# Editing a nanobody against Vibrio YcgF

Target, the blue light- and temperature-regulated antirepressor YcgF from Vibrio (possibly a single domain): MIRLLYYSKVSREMTMMDLKGILDVARKNNHQRGITGMLCFDNEYFLQILEGEPTTVSELFLIIGNDERHHDVTIMSVQSVEKRAFGEWNIGYAGSSEALQTQLAALMIDTFDPTVLNNKQAAALLYELSKTQTSL

Starting nanobody (VHH): QVQLQESGGGLVQAGGSLRLSCAASGSISSFNSMGWYRQAPGKQRELVAVILLGRTDYADSVKGRFTISRDNAKNTVYLQMDSLRPEDTAVYYCNADVYNRGDGEYWGQGTQVTVSS

In silico complex, binder last:
Amino acid sequence: MIRLLYYSKVSREMTMMDLKGILDVARKNNHQRGITGMLCFDNEYFLQILEGEPTTVSELFLIIGNDERHHDVTIMSVQSVEKRAFGEWNIGYAGSSEALQTQLAALMIDTFDPTVLNNKQAAALLYELSKTQTSL
Amino acid sequence: QVQLQESGGGLVQAGGSLRLSCAASGSISSFNSMGWYRQAPGKQRELVAVILLGRTDYADSVKGRFTISRDNAKNTVYLQMDSLRPEDTAVYYCNADVYNRGDGEYWGQGTQVTVSS
């Protein structure tokens, strides 16, 4: 099983309406494909982890890479893993929120910009955000 | 398992107001998303208002006229619809989602809103 971490830049303004539509489609497709993960969006950037079978994750990533709603799709890491870290979620979501700002502050980071995060910081950010989604 | 039940639909004159309610059989504080969709005859179902992790947003066609809100103590989500137009005529559906593996999405049965000129 692999875990793929990537970021990208939005091609146009992304509203919560747009994001709801993306999450709905992703949840259904990821469930059918045995994919789990976490998505973070704030203003200009997506940051996402995908976990699943190598061929399935690779096929999904190619579809994501051809989506016109974003560009500069950049793989940060690909890891062989024995266990899912995001196994609760077919698609978890975090975005422009107090939860995101709290986690950025804990990492000593001013703004959400994946281009200045290393792989460990980006993965840790997504993991901590996934935990706040389940503690309502 | 959570059940969603809409109420508050009906017939109203153009320019009038309605308040839709969506009562949940369990706690709504655990949902990542709660929102309202509508489906007019012969059209696709469309999202009109959403609360996504505490942030609200609206379809352009309803901005400034519709307001989504929630009351966690009553496990209820509301859609206040003001300045109603005939094109707002549709069945309105409540939706909630956790985005977990499997059965995280819930729908109500729908409530009819009819706006007469």
């Amino acid at each position: 099983m692999i875990r793929l971490l990537y970021y990208s830049k939005v091609s146009r303004e992304m509203t919560m309406m747009d994001l709801k539509g993306i999450l709905d489609v992703a949840r259904k497709n990821n469930h059918q494909r045995g994919i789990t993960g976490m998505l973070c969006f704030d203003n200009e950037y997506f940051l996402q982890i995908l976990e699943g079978e190598p061929t399935t994750v690779s096929e999904l990533f190619l579809i994501i890479g051809n989506d016109e709603r974003h560009h500069d799709v950049t793989i940060m890491s690909v890891q062989s893993v024995e266990k899912r870290a995001f196994g609760e979620w077919n698609i978890g979501y975090a975005g422009s929120s107090e939860a995101l700002q709290t986690q950025l502050a804990a990492l000593m980071i001013d703004t959400f910009d994946p281009t200045v995060l290393n792989n460990k910081q980006a993965a840790a950010l997504l993991y901590e955000l996934s935990k706040t989604q389940t503690s309502l | 398992q959570v059940q969603l039940q809409e109420s508050g639909g009906g017939l109203v004159q153009a320019g009038g107001s309605l308040r839709l309610s969506c009562a949940a059989s369990g706690s709504i504080s655990s949902f990542n998303s709660m929102g309202w969709y509508r489906q007019a005859p012969g059209k696709q179902r469309e999202l009109v208002a959403v609360i996504l992790l505490g942030r609200t947003d609206y379809a352009d066609s309803v901005k400034g006229r519709f307001t989504i809100s929630r009351d966690n103590a009553k496990n209820t989500v509301y859609l206040q619809m003001d300045s109603l137009r005939p094109e707002d005529t549709a069945v309105y559906y409540c939706n909630a989602d956790v985005y977990n593996r499997g059965d995280g999405e819930y729908w109500g049965q729908g409530t009819q809103v009819t706006v007469s000129s």

The site centres on a target helix carrying Met16, Met17, Leu19, Lys20, Leu23, Asp24 and Arg27, beside a loop and strand around Trp89 to Tyr93. The binder's CDR2 sits toward the methionines and its CDR3 toward Arg27. Numbering is sequential along each chain, not an antibody scheme.

No binding was measured, and all structures and outcomes here are computed predictions. Each step edits the baseline, the best binder so far.

## Step 1: Ser29Val + Asn32Asp + Gly104Ala

In the binder's CDR1, Ser29 grazes target Leu136, and Asn32 grazes target Trp89, Gln133 and Leu136. CDR3's Gly104 brushes target Arg27.

These edits lower predicted affinity and are dropped. Val29 rests against Leu136 and Ala104 still brushes Arg27, but Asp32 keeps only Gln133. A charge near hydrophobic residues may be costly, though no edit is isolated.

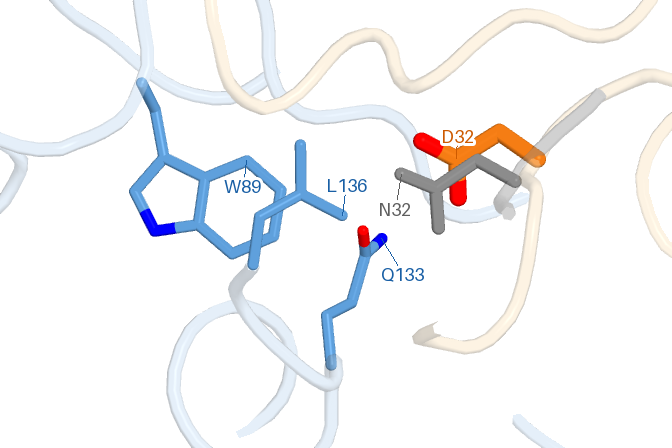
Asn32Asp, with the old side chain gray, the new one orange, and target Trp89, Gln133 and Leu136 blue. Only one of the repeated predictions is pictured each time, with dashes for its possible hydrogen bonds; the text goes by what most predictions agree on, which may be fewer bonds.

## Step 2: Glu105His

CDR3's Glu105 lies near target Asp24, which is also negative.

In silico, this edit should not alter affinity, and the baseline stays. His105 removes the repulsion and leans on target Arg27, apparently too little to matter alone.

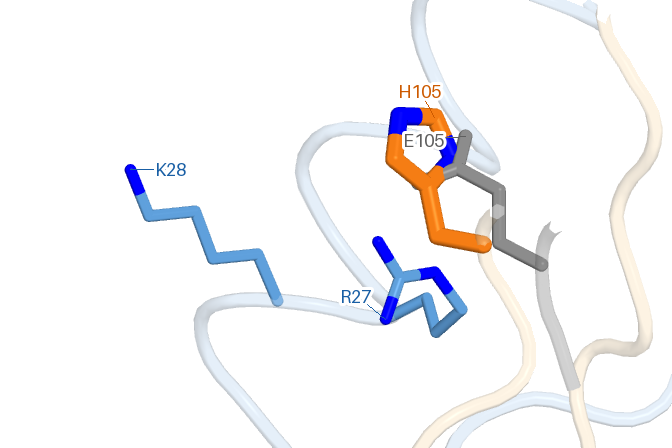
Glu105His with target Arg27 and Lys28.

## Step 3: Asp97Trp + Asn100Gln + Gly102Gln

In CDR3, Asp97 forms a salt bridge with target Arg27 while sitting near Asp24. Asn100 skims target Arg27 and Glu88 to Asn90, and Gly102's backbone hydrogen-bonds to Arg27.

If tested, this variant should come out behind the baseline, so it is dropped. Trp97 contacts Asp24 and Arg27, and the backbones of binder Gln100 and Val98 bond to Arg27, but Gln102 has no stable partner. Losing the salt bridge or glycine's flexibility may outweigh the gains.

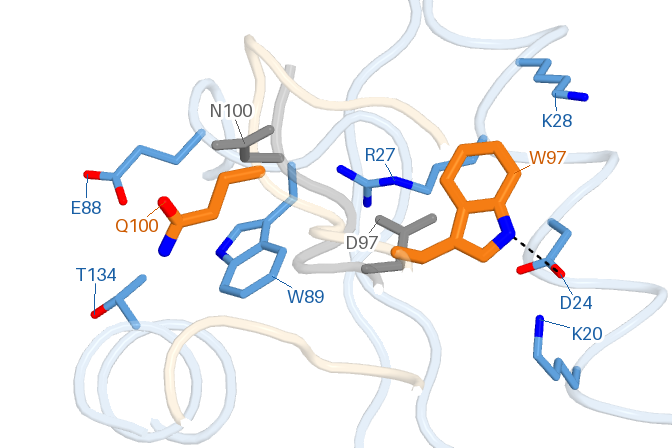
Asp97Trp + Asn100Gln with target Asp24, Arg27, Glu88 and Trp89.

## Step 4: Asn95Gln + Val98Tyr

CDR3's Asn95 hydrogen-bonds to target Lys20, while Val98 has no lasting target contact.

Binding is predicted to be unaffected, and the baseline stays. Gln95 preserves the amide and its bond. Tyr98 bonds to target Arg27 through its backbone, so the ring itself seems to add little.

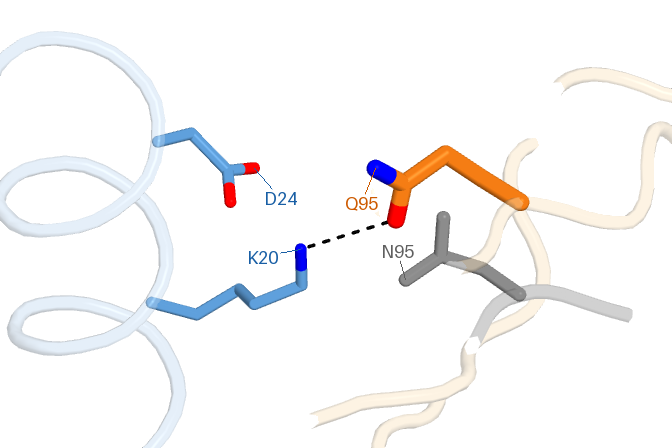
Asn95Gln with target Lys20 and Asp24.

## Step 5: Asn32Gln + Val98Ser + Glu105His

Binder Asn32 only grazes target Trp89, Gln133 and Leu136, Val98 lacks a partner, and Glu105 faces target Asp24.

Computed binding is tighter, and this becomes the baseline. Gln32 reaches onto Trp89, Ser98 brushes it, and His105 rests on and hydrogen-bonds to target Arg27. Binder Tyr99 gains a backbone-to-backbone bond with target Asn90. Since Glu105His alone was neutral, the gain probably needs at least one of the other edits.

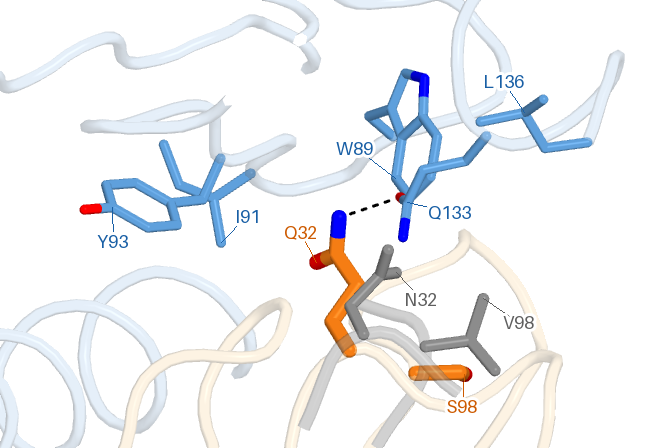
Asn32Gln + Val98Ser with target Trp89, Ile91, Tyr93, Gln133 and Leu136.

## Step 6: Ser33Glu + Val50Leu + Leu52Phe

CDR1's Ser33 and CDR2's Val50 both touch target Lys20, Ser33 with a hydrogen bond. CDR2's Leu52 lies against target Leu19, Leu23 and Tyr93.

These edits sharply lower predicted affinity and are dropped. No reliable binding arrangement emerges, so new contacts cannot be read. Enlarging all three side chains may overcrowd the helix face.

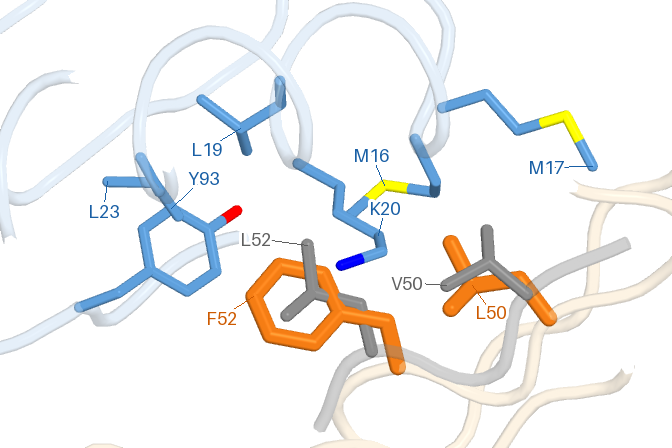
Leu52Phe + Val50Leu with target Met16, Leu19, Lys20, Leu23 and Tyr93.

## Step 7: Asp57Leu + Tyr58Arg

CDR2's Asp57 lies against target Met16 and Met17 and hydrogen-bonds to their backbone. Tyr58 grazes Met17.

In silico, this pair should lower affinity greatly, so the baseline stays. Leu57 keeps the methionine contacts without the bonds, and Arg58 still only grazes Met17. Target Lys20 trades its bond with binder Ser33 for one with Tyr37. Aspartate suits the exposed backbone amides at a helix's start, so its loss is the likelier cause.

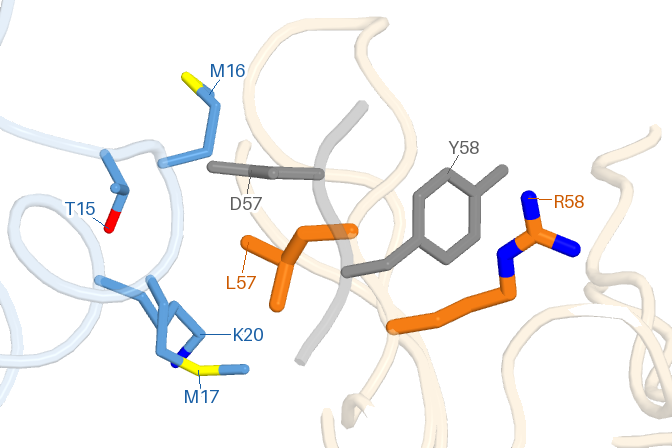
Asp57Leu + Tyr58Arg with target Thr15, Met16, Met17 and Lys20.

## Step 8: Tyr99Ile

CDR3's Tyr99 nestles against target Leu23, Arg27 and Ile91, hydrogen-bonds to Lys20 and Asp24, and pairs backbones with Asn90.

If tested, Tyr99Ile should fall far behind the baseline, and it is dropped. Ile99 touches target Leu23, Ala26, Arg27 and Trp89, but the hydrogen bonds vanish. The binder shifts, taking its Leu47 and Val50 off Lys20. Tyrosine's long ring and polar tip probably hold the orientation.

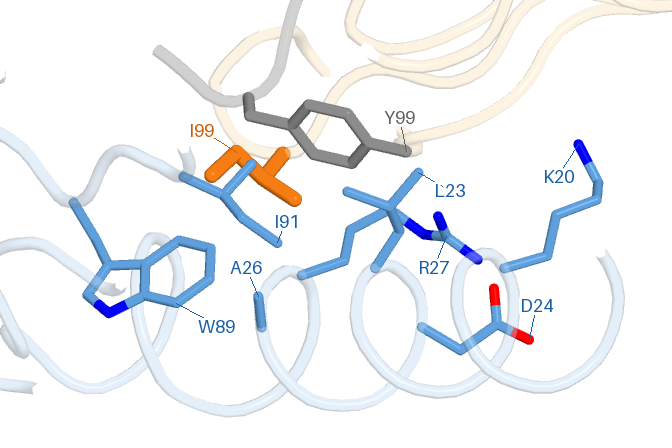
Tyr99Ile with target Lys20, Leu23, Asp24, Arg27, Trp89 and Ile91.

## Step 9: Gly104Ala

In this baseline, CDR3's Gly104 has no persistent target contact.

The predicted interaction is favoured, and Ala104 is carried forward. It has no stable contact either, but binder Asp103 gains a salt bridge with target Arg27, Asn100's backbone bonds to target Asn90, and Leu52 reaches target Met16. Alanine may restrict the loop to a useful shape. Step 1's loss may therefore reflect its other edits or its different baseline.

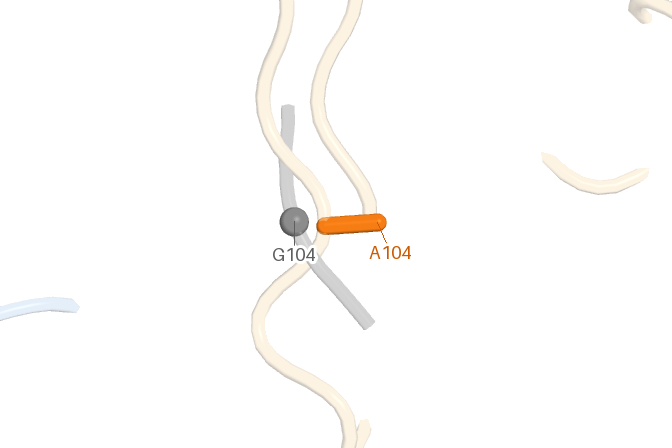
Gly104Ala, with no target residue close enough to draw.

## Step 10: Ile51Leu

CDR2's Ile51 rests against target Leu136.

Computed binding is essentially unaltered, and the baseline stays. Leu51 touches Leu136 more lightly, and hydrogen bonds from binder Tyr99 to target Asp24 and binder Arg101 to target Gly87 disappear. The contacts do not explain why this costs so little.

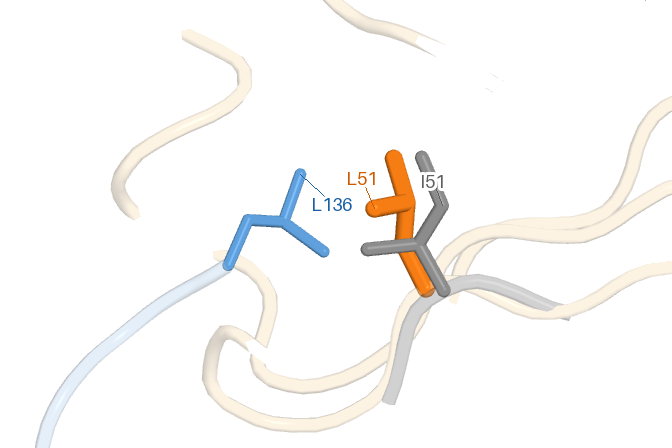
Ile51Leu with target Leu136.

## Step 11: Tyr99His + Asp103His

Binder Tyr99 now contacts target Leu23, Arg27, Trp89 and Ile91, bonds to Asp24, and pairs backbones with Asn90 and Ile91. Asp103 forms a salt bridge with target Arg27 and touches His31.

These edits greatly lower predicted affinity and are dropped. His99 retains only Trp89, and His103 has no stable partner. The smaller, more polar ring probably cannot span helix and loop, though the lost salt bridge may contribute.

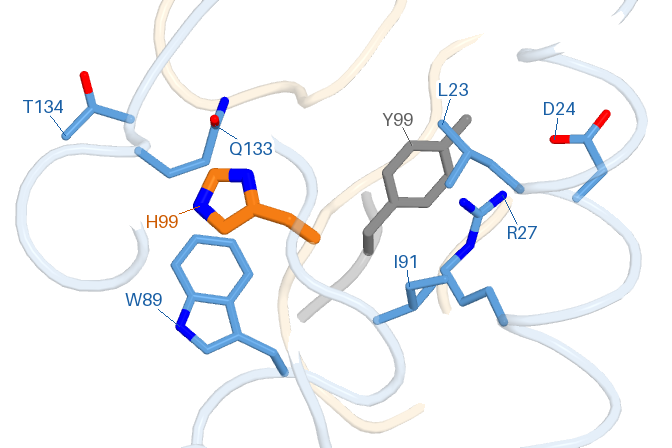
Tyr99His with target Leu23, Asp24, Arg27, Trp89 and Ile91.

## Step 12: Val50Ile + Tyr99Glu

Binder Val50 touches target Lys20, and Tyr99 spans target Leu23, Asp24, Arg27 and Trp89 to Ile91.

In silico, this pair should lower affinity steeply, so the baseline stays. Ile50 adds target Met16, but Glu99 leaves the tyrosine's site and merely skims target Gln133 and Ser135. A carboxylate likely suits neither the hydrophobic surface nor nearby Asp24, although the edits are not separated.

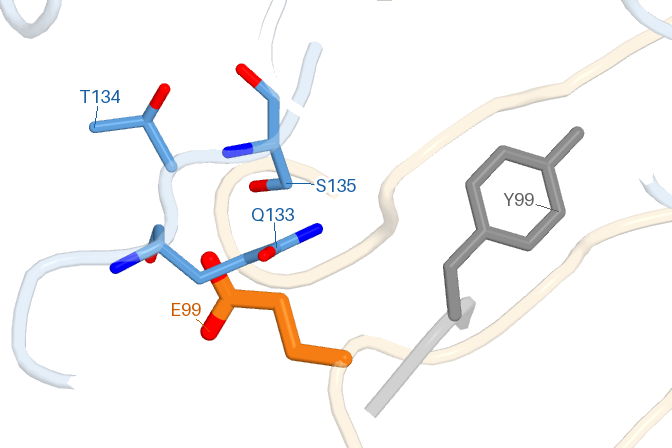
Tyr99Glu with target Gln133, Thr134 and Ser135, the old binder laid onto the new pose.

## Step 13: Leu53Tyr + Asn100Ala

CDR2's Leu53 contacts target Tyr93 and Thr134. CDR3's Asn100 lies on target Trp89, its backbone bonding to Asn90.

If tested, this variant should come out ahead, and it becomes the baseline. Tyr53 keeps Tyr93 and Ala100 keeps Trp89. Binder Asn95 bonds to target Lys20 and Gly102 to target His31, while binder Arg101 leaves target Gly87 and Asn90 to lie against Arg84. Aromatic contact or a resettled CDR3 could explain the gain.

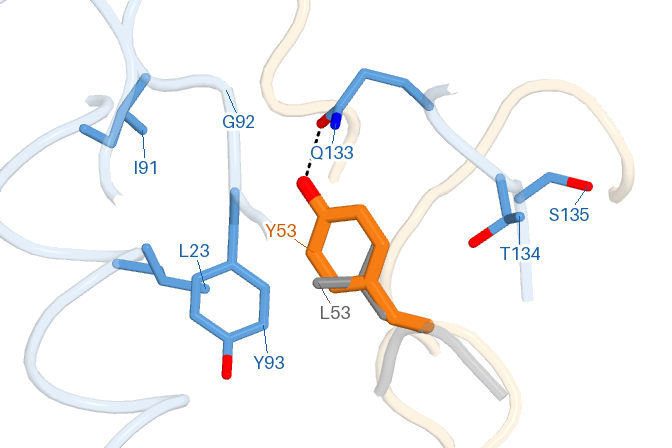
Leu53Tyr with target Ile91, Tyr93 and Thr134.

## Step 14: Leu52Gly

Binder Leu52 covers target Met16, Leu19, Lys20 and Leu23.

The predicted interaction is strongly disfavoured, and the edit is dropped. The model finds no dependable placement for the binder. Removing the side chain probably leaves a central hydrophobic patch unfilled.

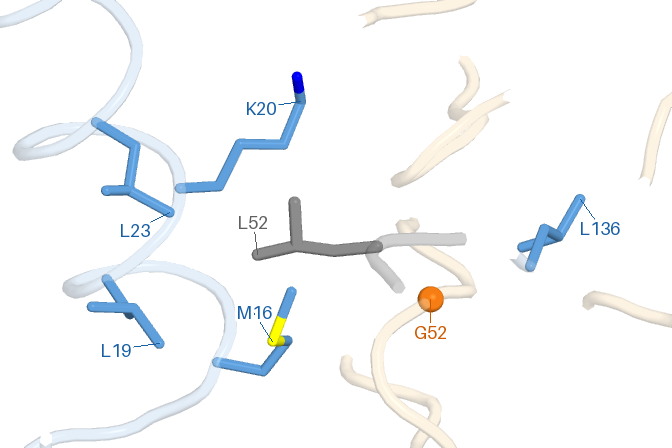
Leu52Gly with target Met16, Leu19, Lys20 and Leu23.

## Step 15: Leu52Phe

The edit again replaces binder Leu52, which lies on target Met16, Leu19, Lys20 and Leu23.

Computed binding is about the same, so leucine stays. Phe52 covers the same patch and adds target Tyr93, perhaps offset by the loss of binder Asp97's salt bridge to target Arg27. Step 6's failure therefore probably involved its other edits, though the baseline differed.

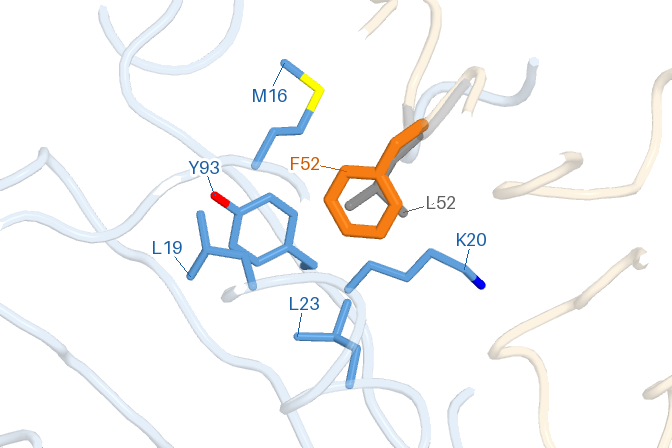
Leu52Phe with target Met16, Leu19, Lys20, Leu23 and Tyr93.

## Step 16: Leu52Gly + Arg55Phe + Asp57His

In CDR2, Leu52 fills the hydrophobic patch, Arg55 touches target Met16 and bonds to target Ser96's backbone, and Asp57 bonds to the backbone of target Met16 and Met17.

These edits drastically lower predicted affinity and are dropped. No trustworthy complex emerges. Leu52Gly did this alone, so the other two cannot be judged.

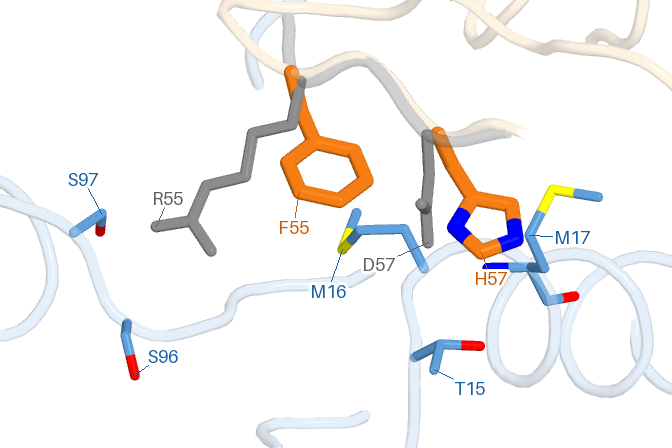
Arg55Phe + Asp57His with target Met16, Met17 and Ser96, the variant laid onto the earlier design's pose.

## Final design

The best design is step 13's, carrying Asn32Gln + Leu53Tyr + Val98Ser + Asn100Ala + Gly104Ala + Glu105His. It is predicted to bind far better than the start, with a confidently modelled interface.

Final sequence: QVQLQESGGGLVQAGGSLRLSCAASGSISSFQSMGWYRQAPGKQRELVAVILYGRTDYADSVKGRFTISRDNAKNTVYLQMDSLRPEDTAVYYCNADSYARGDAHYWGQGTQVTVSS

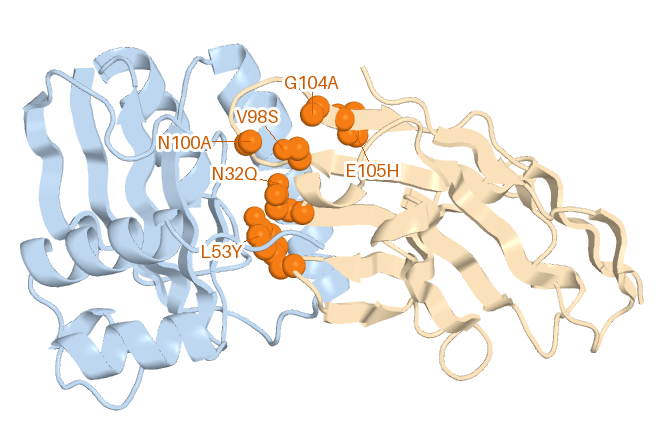
The final complex, target pale blue and binder pale orange, with side chains that differ from the start as orange spheres.

## What this target wants

The predictions favour a large hydrophobic side chain, leucine or phenylalanine, at binder position 52, over target Met16, Leu19 and Leu23. They favour tyrosine at 99, linking the target's helix to Asn90 and Ile91. With less certainty, they support binder Asp57 at the helix's start, small residues at 33 and 50 beside target Lys20, and aspartates at 97 and 103 facing target Arg27.

Predicted gains come from around these anchors: binder Ala104 on its own and, within combinations, Gln32, Ser98 and Ala100 near target Trp89, Tyr53 against target Tyr93, and His105 against target Arg27. The predictions argue against glycine at 52, smaller or charged replacements for Tyr99, giving up Asp57's backbone bonds, and enlarging 33, 50 and 52 together.